# Sequence replacements in a minibinder for an archaeal flavin-nucleotide-binding protein

The target is a flavin-nucleotide-binding protein from Archaea.

Target sequence: MRRADKEISDPDEIRRALKGTQYMTLAMVKEGEPYLVSLSHGYDEERNSLYFHSASEGKKLDYMRASPSVWGQVVVDHGYAEDECTHRYATVMFKGRVRFLESLEDKRRAFSTMINQLDPNPEPLLKRLLNSEGLKTTVVGEIQIEKVTGKKSPGIVI

Starting binder sequence: MYVEYVVERGGEKFFVSIEEMGDEIMIMIASDEILFVLFIKASPEITLESLKKIVEDFVNAYKSGKAREFVEKLRKQPNVAFVYIQRR

All structures and outcomes here are computed predictions, not measurements.

## Round 1: Leu35 to Ala, Arg88 to Lys

Changing binder Leu35 to Ala and Arg88 to Lys is predicted to reduce binding relative to the starting design, which remains the parent sequence. Leu35, on strand 4, rests against target Asn116 and Leu126, while the terminal Arg88 hydrogen-bonds to Asn116 and lies against target Pro122. Both replacements only graze Asn116. Alanine probably lacks the reach, and lysine lacks arginine's broad guanidinium group, so either could be responsible.

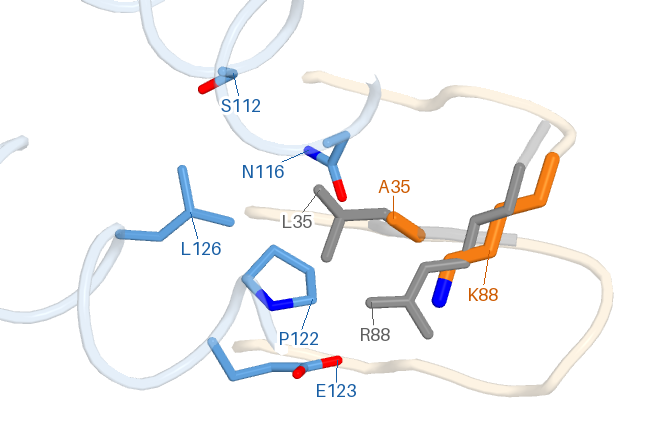
Leu35 to Ala and Arg88 to Lys, with old side chains gray, new ones orange, and target residues including Asn116, Pro122 and Leu126 blue. These views use one predicted model apiece and draw its polar contacts as dashes; a bond that most other predictions lack is treated as absent in the text.

## Round 2: Met21 to Gln, Phe82 to His

Between the parent sequence and the variant with Met21 to Gln and Phe82 to His, the better predicted binder is the parent, by far. Met21, on strand 2, touches target Asn131, and Phe82, on strand 5, covers Glu105, Arg108 and Arg109 of a target helix. The variant has no reliable placement, so lost hydrophobic packing is only a plausible cause.

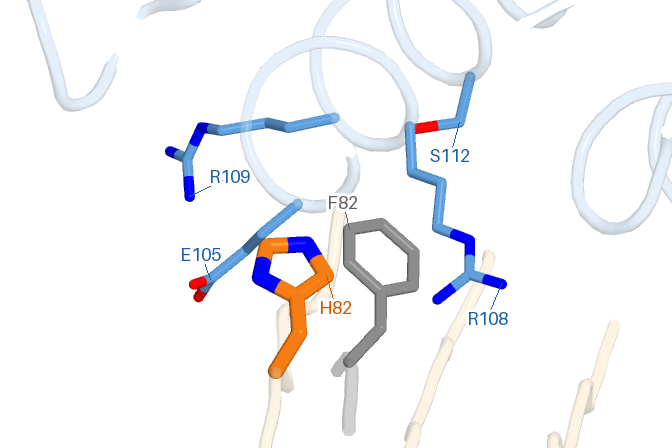
Phe82 to His beside target Glu105, Arg108 and Arg109.

## Round 3: Leu51 to Ala, Ile85 to Leu

Against the parent sequence, Leu51 to Ala with Ile85 to Leu is predicted to bind more strongly, and both are carried forward. Position 51, in binder helix 1, has no consistent target contact before or after. Position 85, on strand 5, gains only a glancing touch on target Glu46. The contacts do not explain the gain.

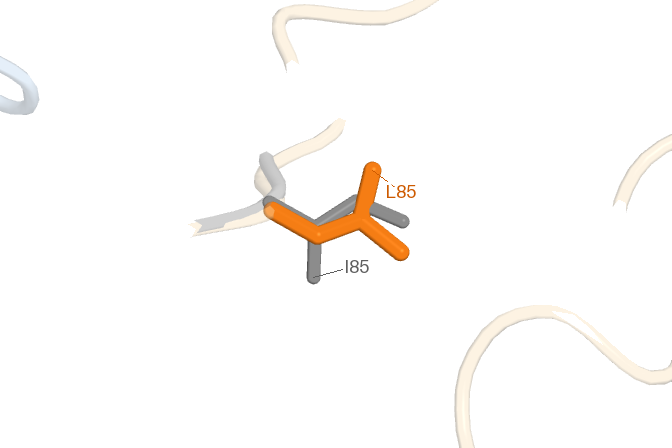
Ile85 to Leu, with no target residue near enough to draw.

## Round 4: Ala30 to Tyr, Gln86 to Arg

The variant with Ala30 to Tyr and Gln86 to Arg is expected to keep roughly the affinity of the parent sequence, and is not adopted. On strand 3, Tyr30 retains alanine's contact with target Glu123 and adds a hydrogen bond to it. On strand 5, Arg86 gives up glutamine's hydrogen bonds to target Thr113 and the Tyr43 backbone, and only brushes Asn116. Binder Arg87 also loses its backbone bond to target Lys19. Gains and losses may cancel.

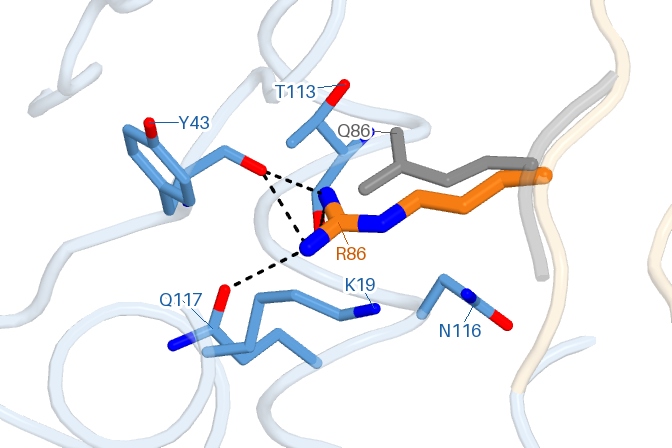
Gln86 to Arg among target Lys19, Tyr43, Thr113 and Asn116.

## Round 5: Met21 to Leu, Tyr84 to Thr, Arg88 to Val

The computed effect of Met21 to Leu, Tyr84 to Thr and Arg88 to Val is a large reduction in binding. In the parent sequence, Met21 meets target Lys127 and Asn131, and Arg88 hydrogen-bonds to target Asn116 and the Pro120 backbone. Tyr84, on strand 5, lies across target Arg109, Ser112 and Thr113, hydrogen-bonding to the last. The variant's position is uncertain, but short threonine and valine probably cannot span the same distances.

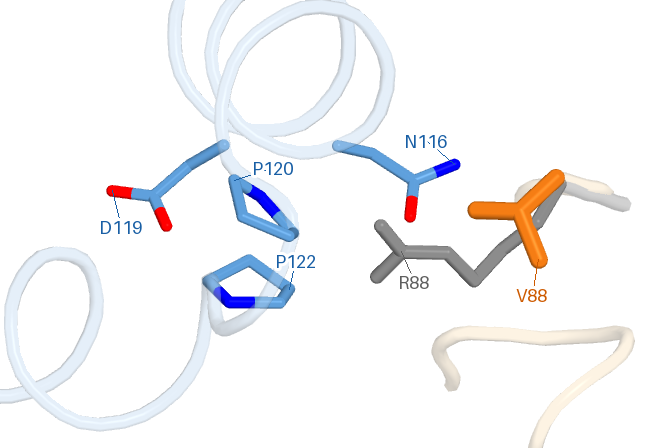
Arg88 to Val, overlaid on the parent pose near target Asn116, Pro120 and Pro122.

## Round 6: Leu35 to His, Tyr84 to His, Arg87 to Asp

Of the parent sequence and the variant with Leu35 to His, Tyr84 to His and Arg87 to Asp, the parent is modelled to bind far better. No dependable complex emerges. The polar histidines may poorly replace Leu35 against target Leu126 and Tyr84 against the target helix. Arg87 bonds to target Lys19 through its backbone, so the aspartate's role is unclear.

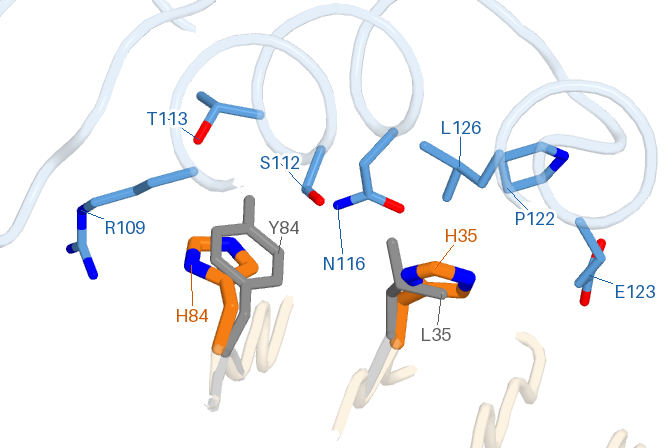
Leu35 to His and Tyr84 to His, overlaid on the parent pose near target Arg109, Thr113 and Leu126.

## Round 7: Phe39 to Tyr, Tyr84 to Met

Compared with the parent sequence, Phe39 to Tyr with Tyr84 to Met gives far weaker predicted binding. On strand 4, Tyr39 keeps phenylalanine's contacts with target Arg108 and Leu130 and adds a hydrogen bond to Asn131. Met84 holds only target Ser112, losing Arg109 and Thr113. The missing ring at 84 is a likely cause, though it is not isolated.

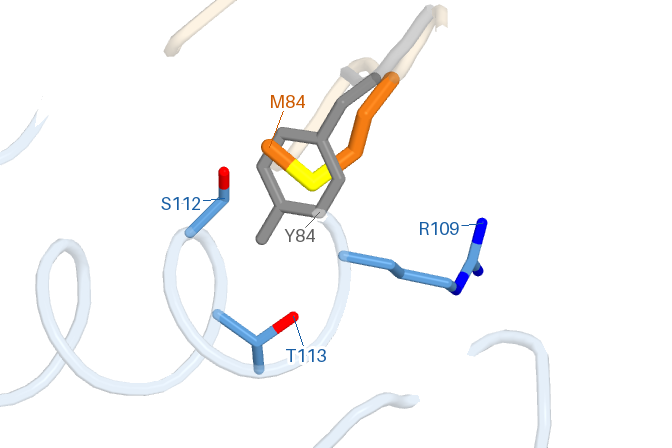
Tyr84 to Met beside target Arg109, Ser112 and Thr113.

## Round 8: Glu24 to Phe, Phe82 to Gln

With Glu24 to Phe and Phe82 to Gln, the binder is expected to lose much of its affinity. Glu24, on strand 3, forms a salt bridge with target Arg108, and Phe82 lies against the same arginine. Removing both the charge and that ring may explain why the variant finds no convincing position.

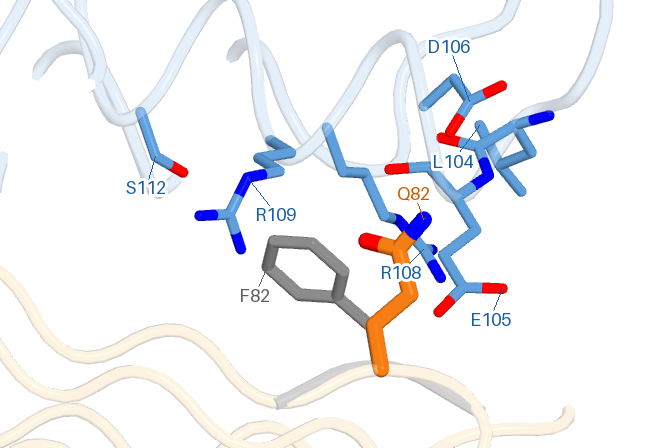
Phe82 to Gln, overlaid on the parent pose near target Glu105, Arg108 and Arg109.

## Round 9: Glu24 to Asp, Arg88 to Gln

Changing Glu24 to Asp and Arg88 to Gln sharply reduces predicted binding. The complex is too uncertain to read, but both side chains are shorter. Aspartate may fall short of target Arg108 despite keeping the charge, and glutamine may miss arginine's bonds to target Asn116 and Pro120.

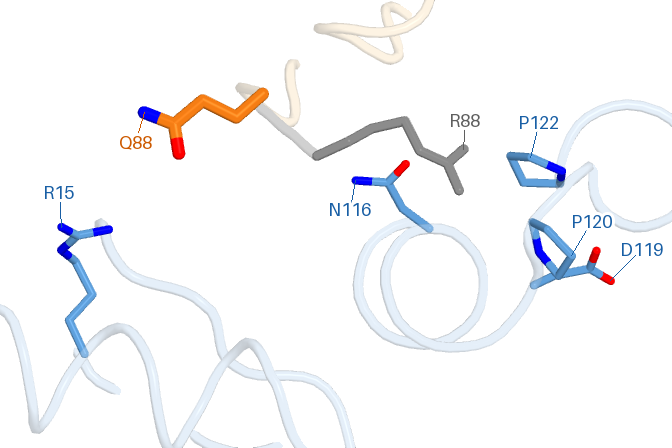
Arg88 to Gln, overlaid on the parent pose near target Asn116, Asp119 and Pro120.

## Round 10: Met26 to Tyr, Leu35 to Val, Phe39 to His

Between the parent sequence and the variant with Met26 to Tyr, Leu35 to Val and Phe39 to His, the prediction strongly favors the parent. Met26, on strand 3, contacts target Lys127, while Leu35 and Phe39 cover target Leu126 and Leu130. Altering the shape and polarity of this hydrophobic face may spoil its fit, although the variant cannot be placed reliably.

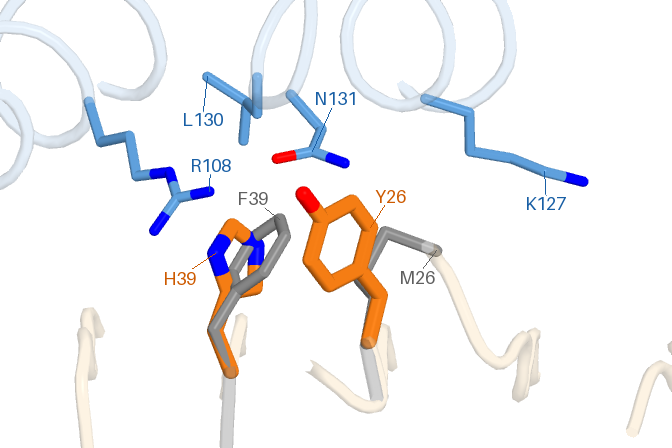
Met26 to Tyr and Phe39 to His, overlaid on the parent pose near target Arg108, Lys127 and Leu130.

## Round 11: Gly10 to Glu, Met28 to Val, Ala30 to Tyr

Against the parent sequence, the combination of Gly10 to Glu, Met28 to Val and Ala30 to Tyr is predicted to bind far more strongly, and all three are carried forward. Loop position 10 has no consistent target contact either way. Val28, on strand 3, keeps methionine's contacts with target Glu123 and Leu126. Where Ala30 met Glu123, Tyr30 lies against target Pro122 and hydrogen-bonds to Asn121, and binder Ser17 now bonds to Glu123.

The same tyrosine brings no net gain in round 4. The smaller valine may let it settle differently, or Arg86 may mask its benefit there.

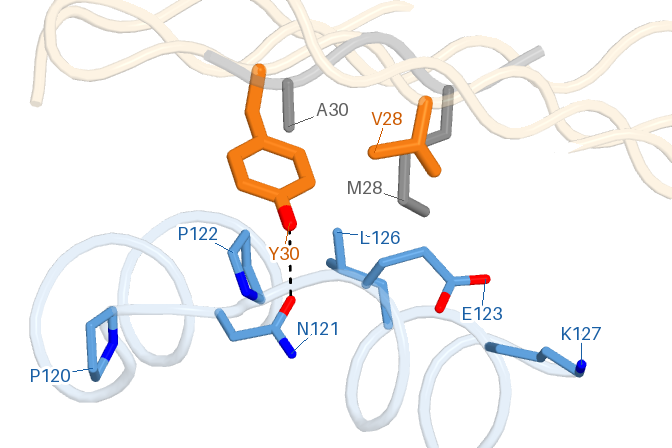
Met28 to Val and Ala30 to Tyr beside target Asn121, Pro122, Glu123 and Leu126.

## Round 12: Leu85 to Met, Arg87 to Ala

The variant with Leu85 to Met and Arg87 to Ala is expected to roughly match the affinity of the parent sequence, which is retained. Met85 grazes target Glu46 as leucine does. Ala87 preserves the hydrogen bonds to target Lys19 and Asn116, which come from the binder backbone, probably explaining the tolerance.

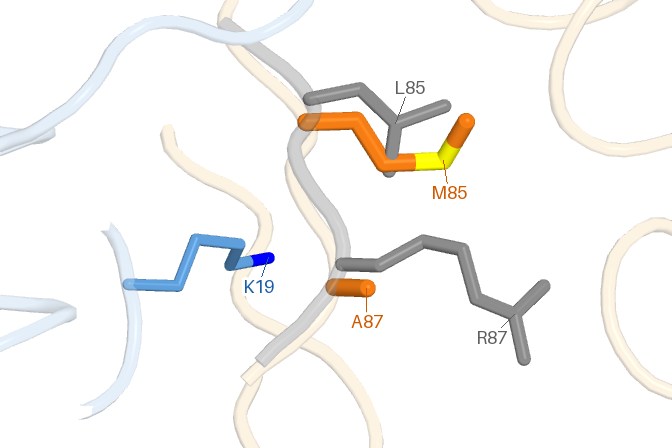
Leu85 to Met and Arg87 to Ala, with target Lys19.

## Round 13: Phe82 to Tyr, Tyr84 to Leu

The modelled effect of Phe82 to Tyr and Tyr84 to Leu is a large drop in binding. Tyr82 loses target Glu105 but adds hydrogen bonds to Ser112 and the Arg108 and Arg109 backbone. Leu84 keeps only target Arg109, giving up Ser112 and Thr113. The new bonds may fail to repay the lost ring, or the added hydroxyl may itself be costly to bury.

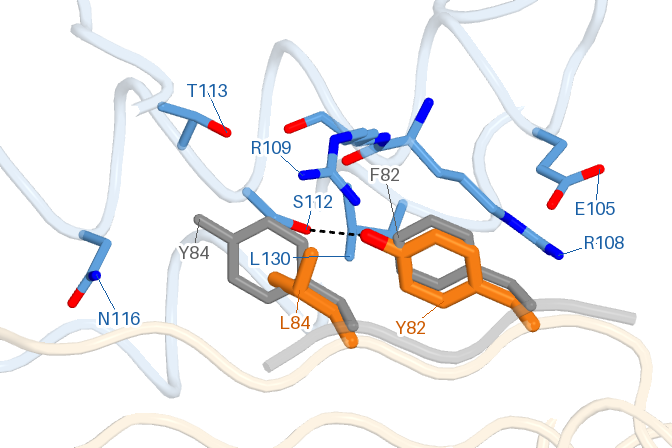
Phe82 to Tyr and Tyr84 to Leu along target Arg108, Arg109, Ser112 and Thr113.

## Round 14: Tyr30 to His, Tyr84 to Lys

Of the parent sequence and the variant with Tyr30 to His and Tyr84 to Lys, the parent is the better predicted binder. His30 stays against target Pro122 but loses the Asn121 hydrogen bond. Lys84 leaves target Ser112 and Thr113 and puts a positive charge beside Arg109, where repulsion may add to the loss.

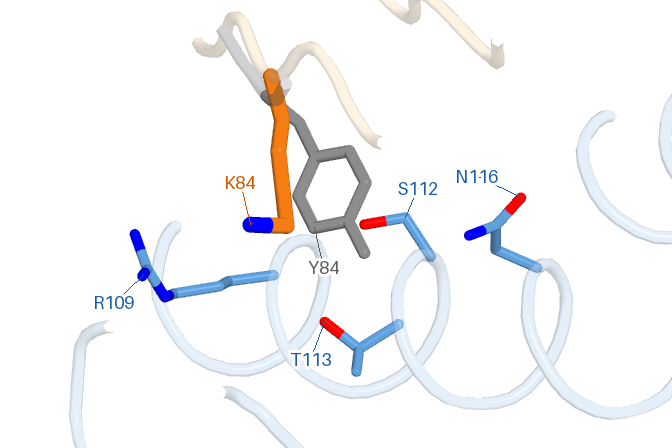
Tyr84 to Lys beside target Arg109, Ser112 and Thr113.

## Round 15: Glu24 to Leu, Arg88 to Lys

Relative to the parent sequence, Glu24 to Leu with Arg88 to Lys is computed to bind far more weakly, with no trustworthy placement. Leucine cannot form the salt bridge to target Arg108. Lysine keeps its position's charge but probably cannot reproduce Arg88's hydrogen bonds to target Asn116 and the Asp119 and Pro120 backbone.

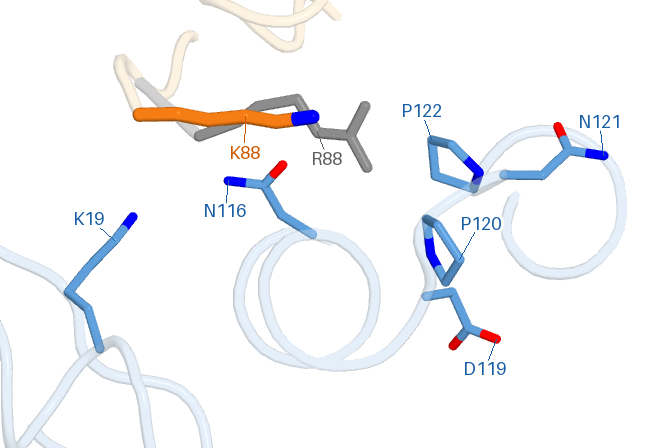
Arg88 to Lys, overlaid on the parent pose near target Asn116, Asp119 and Pro120.

## Round 16: Tyr30 to Met, Arg88 to Gln

With Tyr30 to Met and Arg88 to Gln, the binder is expected to suffer a large loss of affinity. Met30 touches target Pro122 and Glu123 but lacks tyrosine's bond to Asn121. Gln88 only skims target Asn116, losing arginine's hold on Asp119, Pro120 and Pro122. Both replacements withdraw hydrogen bonds from the same target loop, which may account for the result.

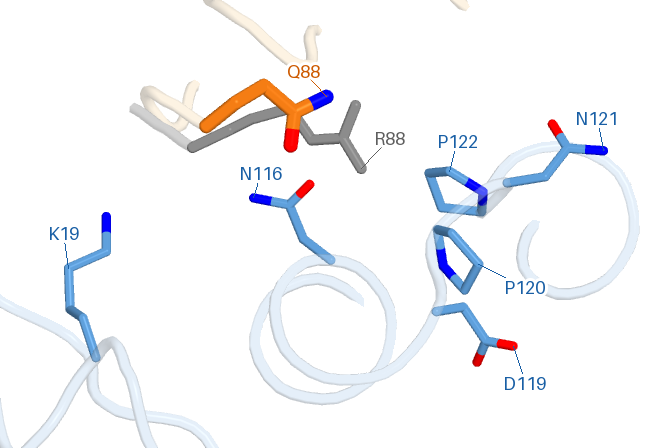
Arg88 to Gln near target Asn116, Asp119, Pro120 and Pro122.

## Round 17: Phe39 to Met, Tyr84 to Phe

Changing Phe39 to Met and Tyr84 to Phe improves predicted binding, and both enter the parent sequence. Met39 keeps target Arg108 and Leu130 and also reaches Asn131. Phe84 loses the hydrogen bonds to target Thr113 but still covers Arg109, Ser112 and Thr113, suggesting that the ring matters more than the hydroxyl. Binder Met26 and Phe82 now meet target Leu130, perhaps because flexible methionine makes room. Neither replacement can be credited alone.

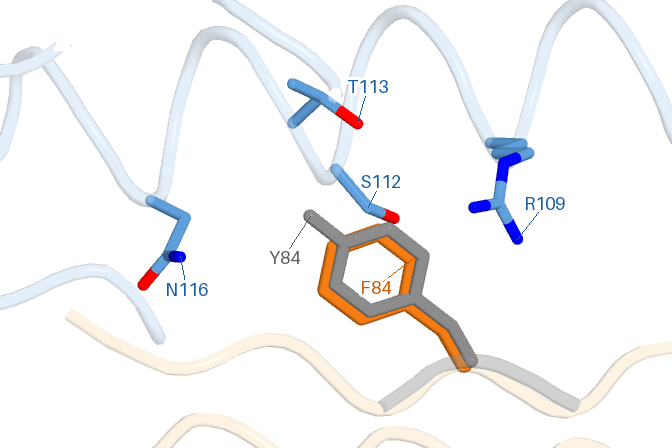
Tyr84 to Phe beside target Arg109, Ser112 and Thr113.

## Round 18: Glu19 to Asn, Met26 to Pro, Phe82 to His

Between the parent sequence and the variant with Glu19 to Asn, Met26 to Pro and Phe82 to His, the parent is predicted to bind far better. Glu19, on strand 2, forms a salt bridge with target Lys127, while Met26 and Phe82 both contact target Leu130. The variant has no well-defined pose. The lost charge, the more polar ring, or proline's disruption of strand 3 could each contribute.

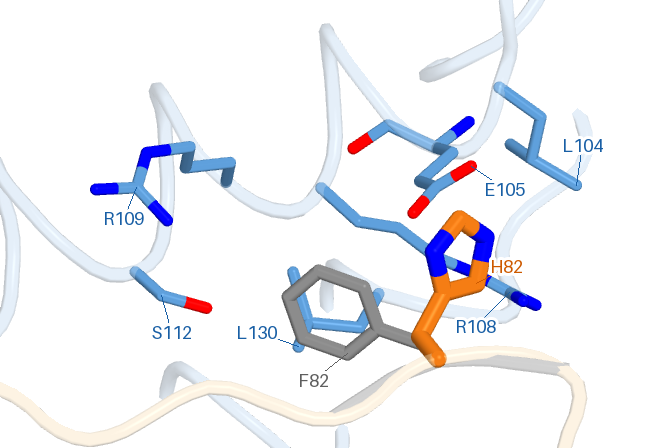
Phe82 to His, overlaid on the parent pose near target Arg108, Arg109 and Leu130.

## The accumulated replacements

The best design is the round 17 variant, predicted to bind far better than the start, with a confidently modelled interface. It carries Gly10 to Glu, Met28 to Val, Ala30 to Tyr, Phe39 to Met, Leu51 to Ala, Tyr84 to Phe and Ile85 to Leu.

Final binder sequence: MYVEYVVEREGEKFFVSIEEMGDEIMIVIYSDEILFVLMIKASPEITLESAKKIVEDFVNAYKSGKAREFVEKLRKQPNVAFVFLQRR

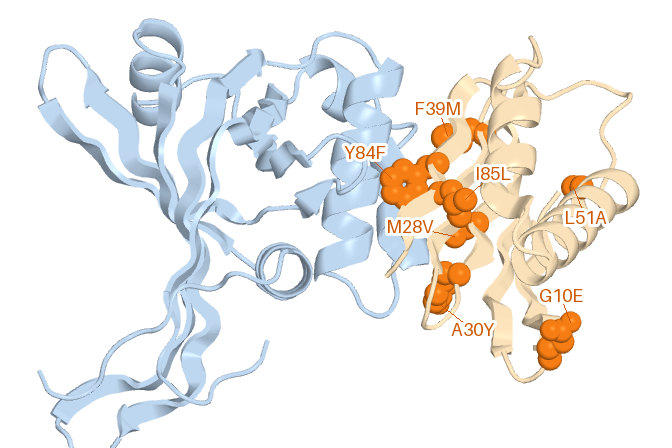
The final complex, with the target pale blue, the binder pale orange, and side chains that differ from the start as orange spheres.

## What the target wants from a binder

The predictions favor a hydrophobic sheet face against the target's helices, although every round combines replacements, so single-position preferences remain inferences. Binder Met26, Val28, Leu35, Val37 and Met39 together cover target Leu126 and Leu130. Phe82 lies against target Arg108 and Arg109, and Phe or Tyr at 84 spans target Arg109 to Thr113.

Around this face, they favor polar groups with enough reach: Glu24 for target Arg108, Tyr30 for target Asn121 and Pro122, and Arg88 for target Asn116 and the following loop backbone. Binder Glu4 and Glu19 also pair with target Lys127. Positions 85 and 87 appear more tolerant, accepting Met and Ala together.

The predictions disfavor every variant that replaces Glu24, Met26, Leu35, Phe82 or Arg88, even with the charge preserved, and every one with Thr, His, Met, Leu or Lys at 84. They argue against giving up ring packing for extra hydrogen bonds, and against shortening the polar side chains at 24, 30 and 88.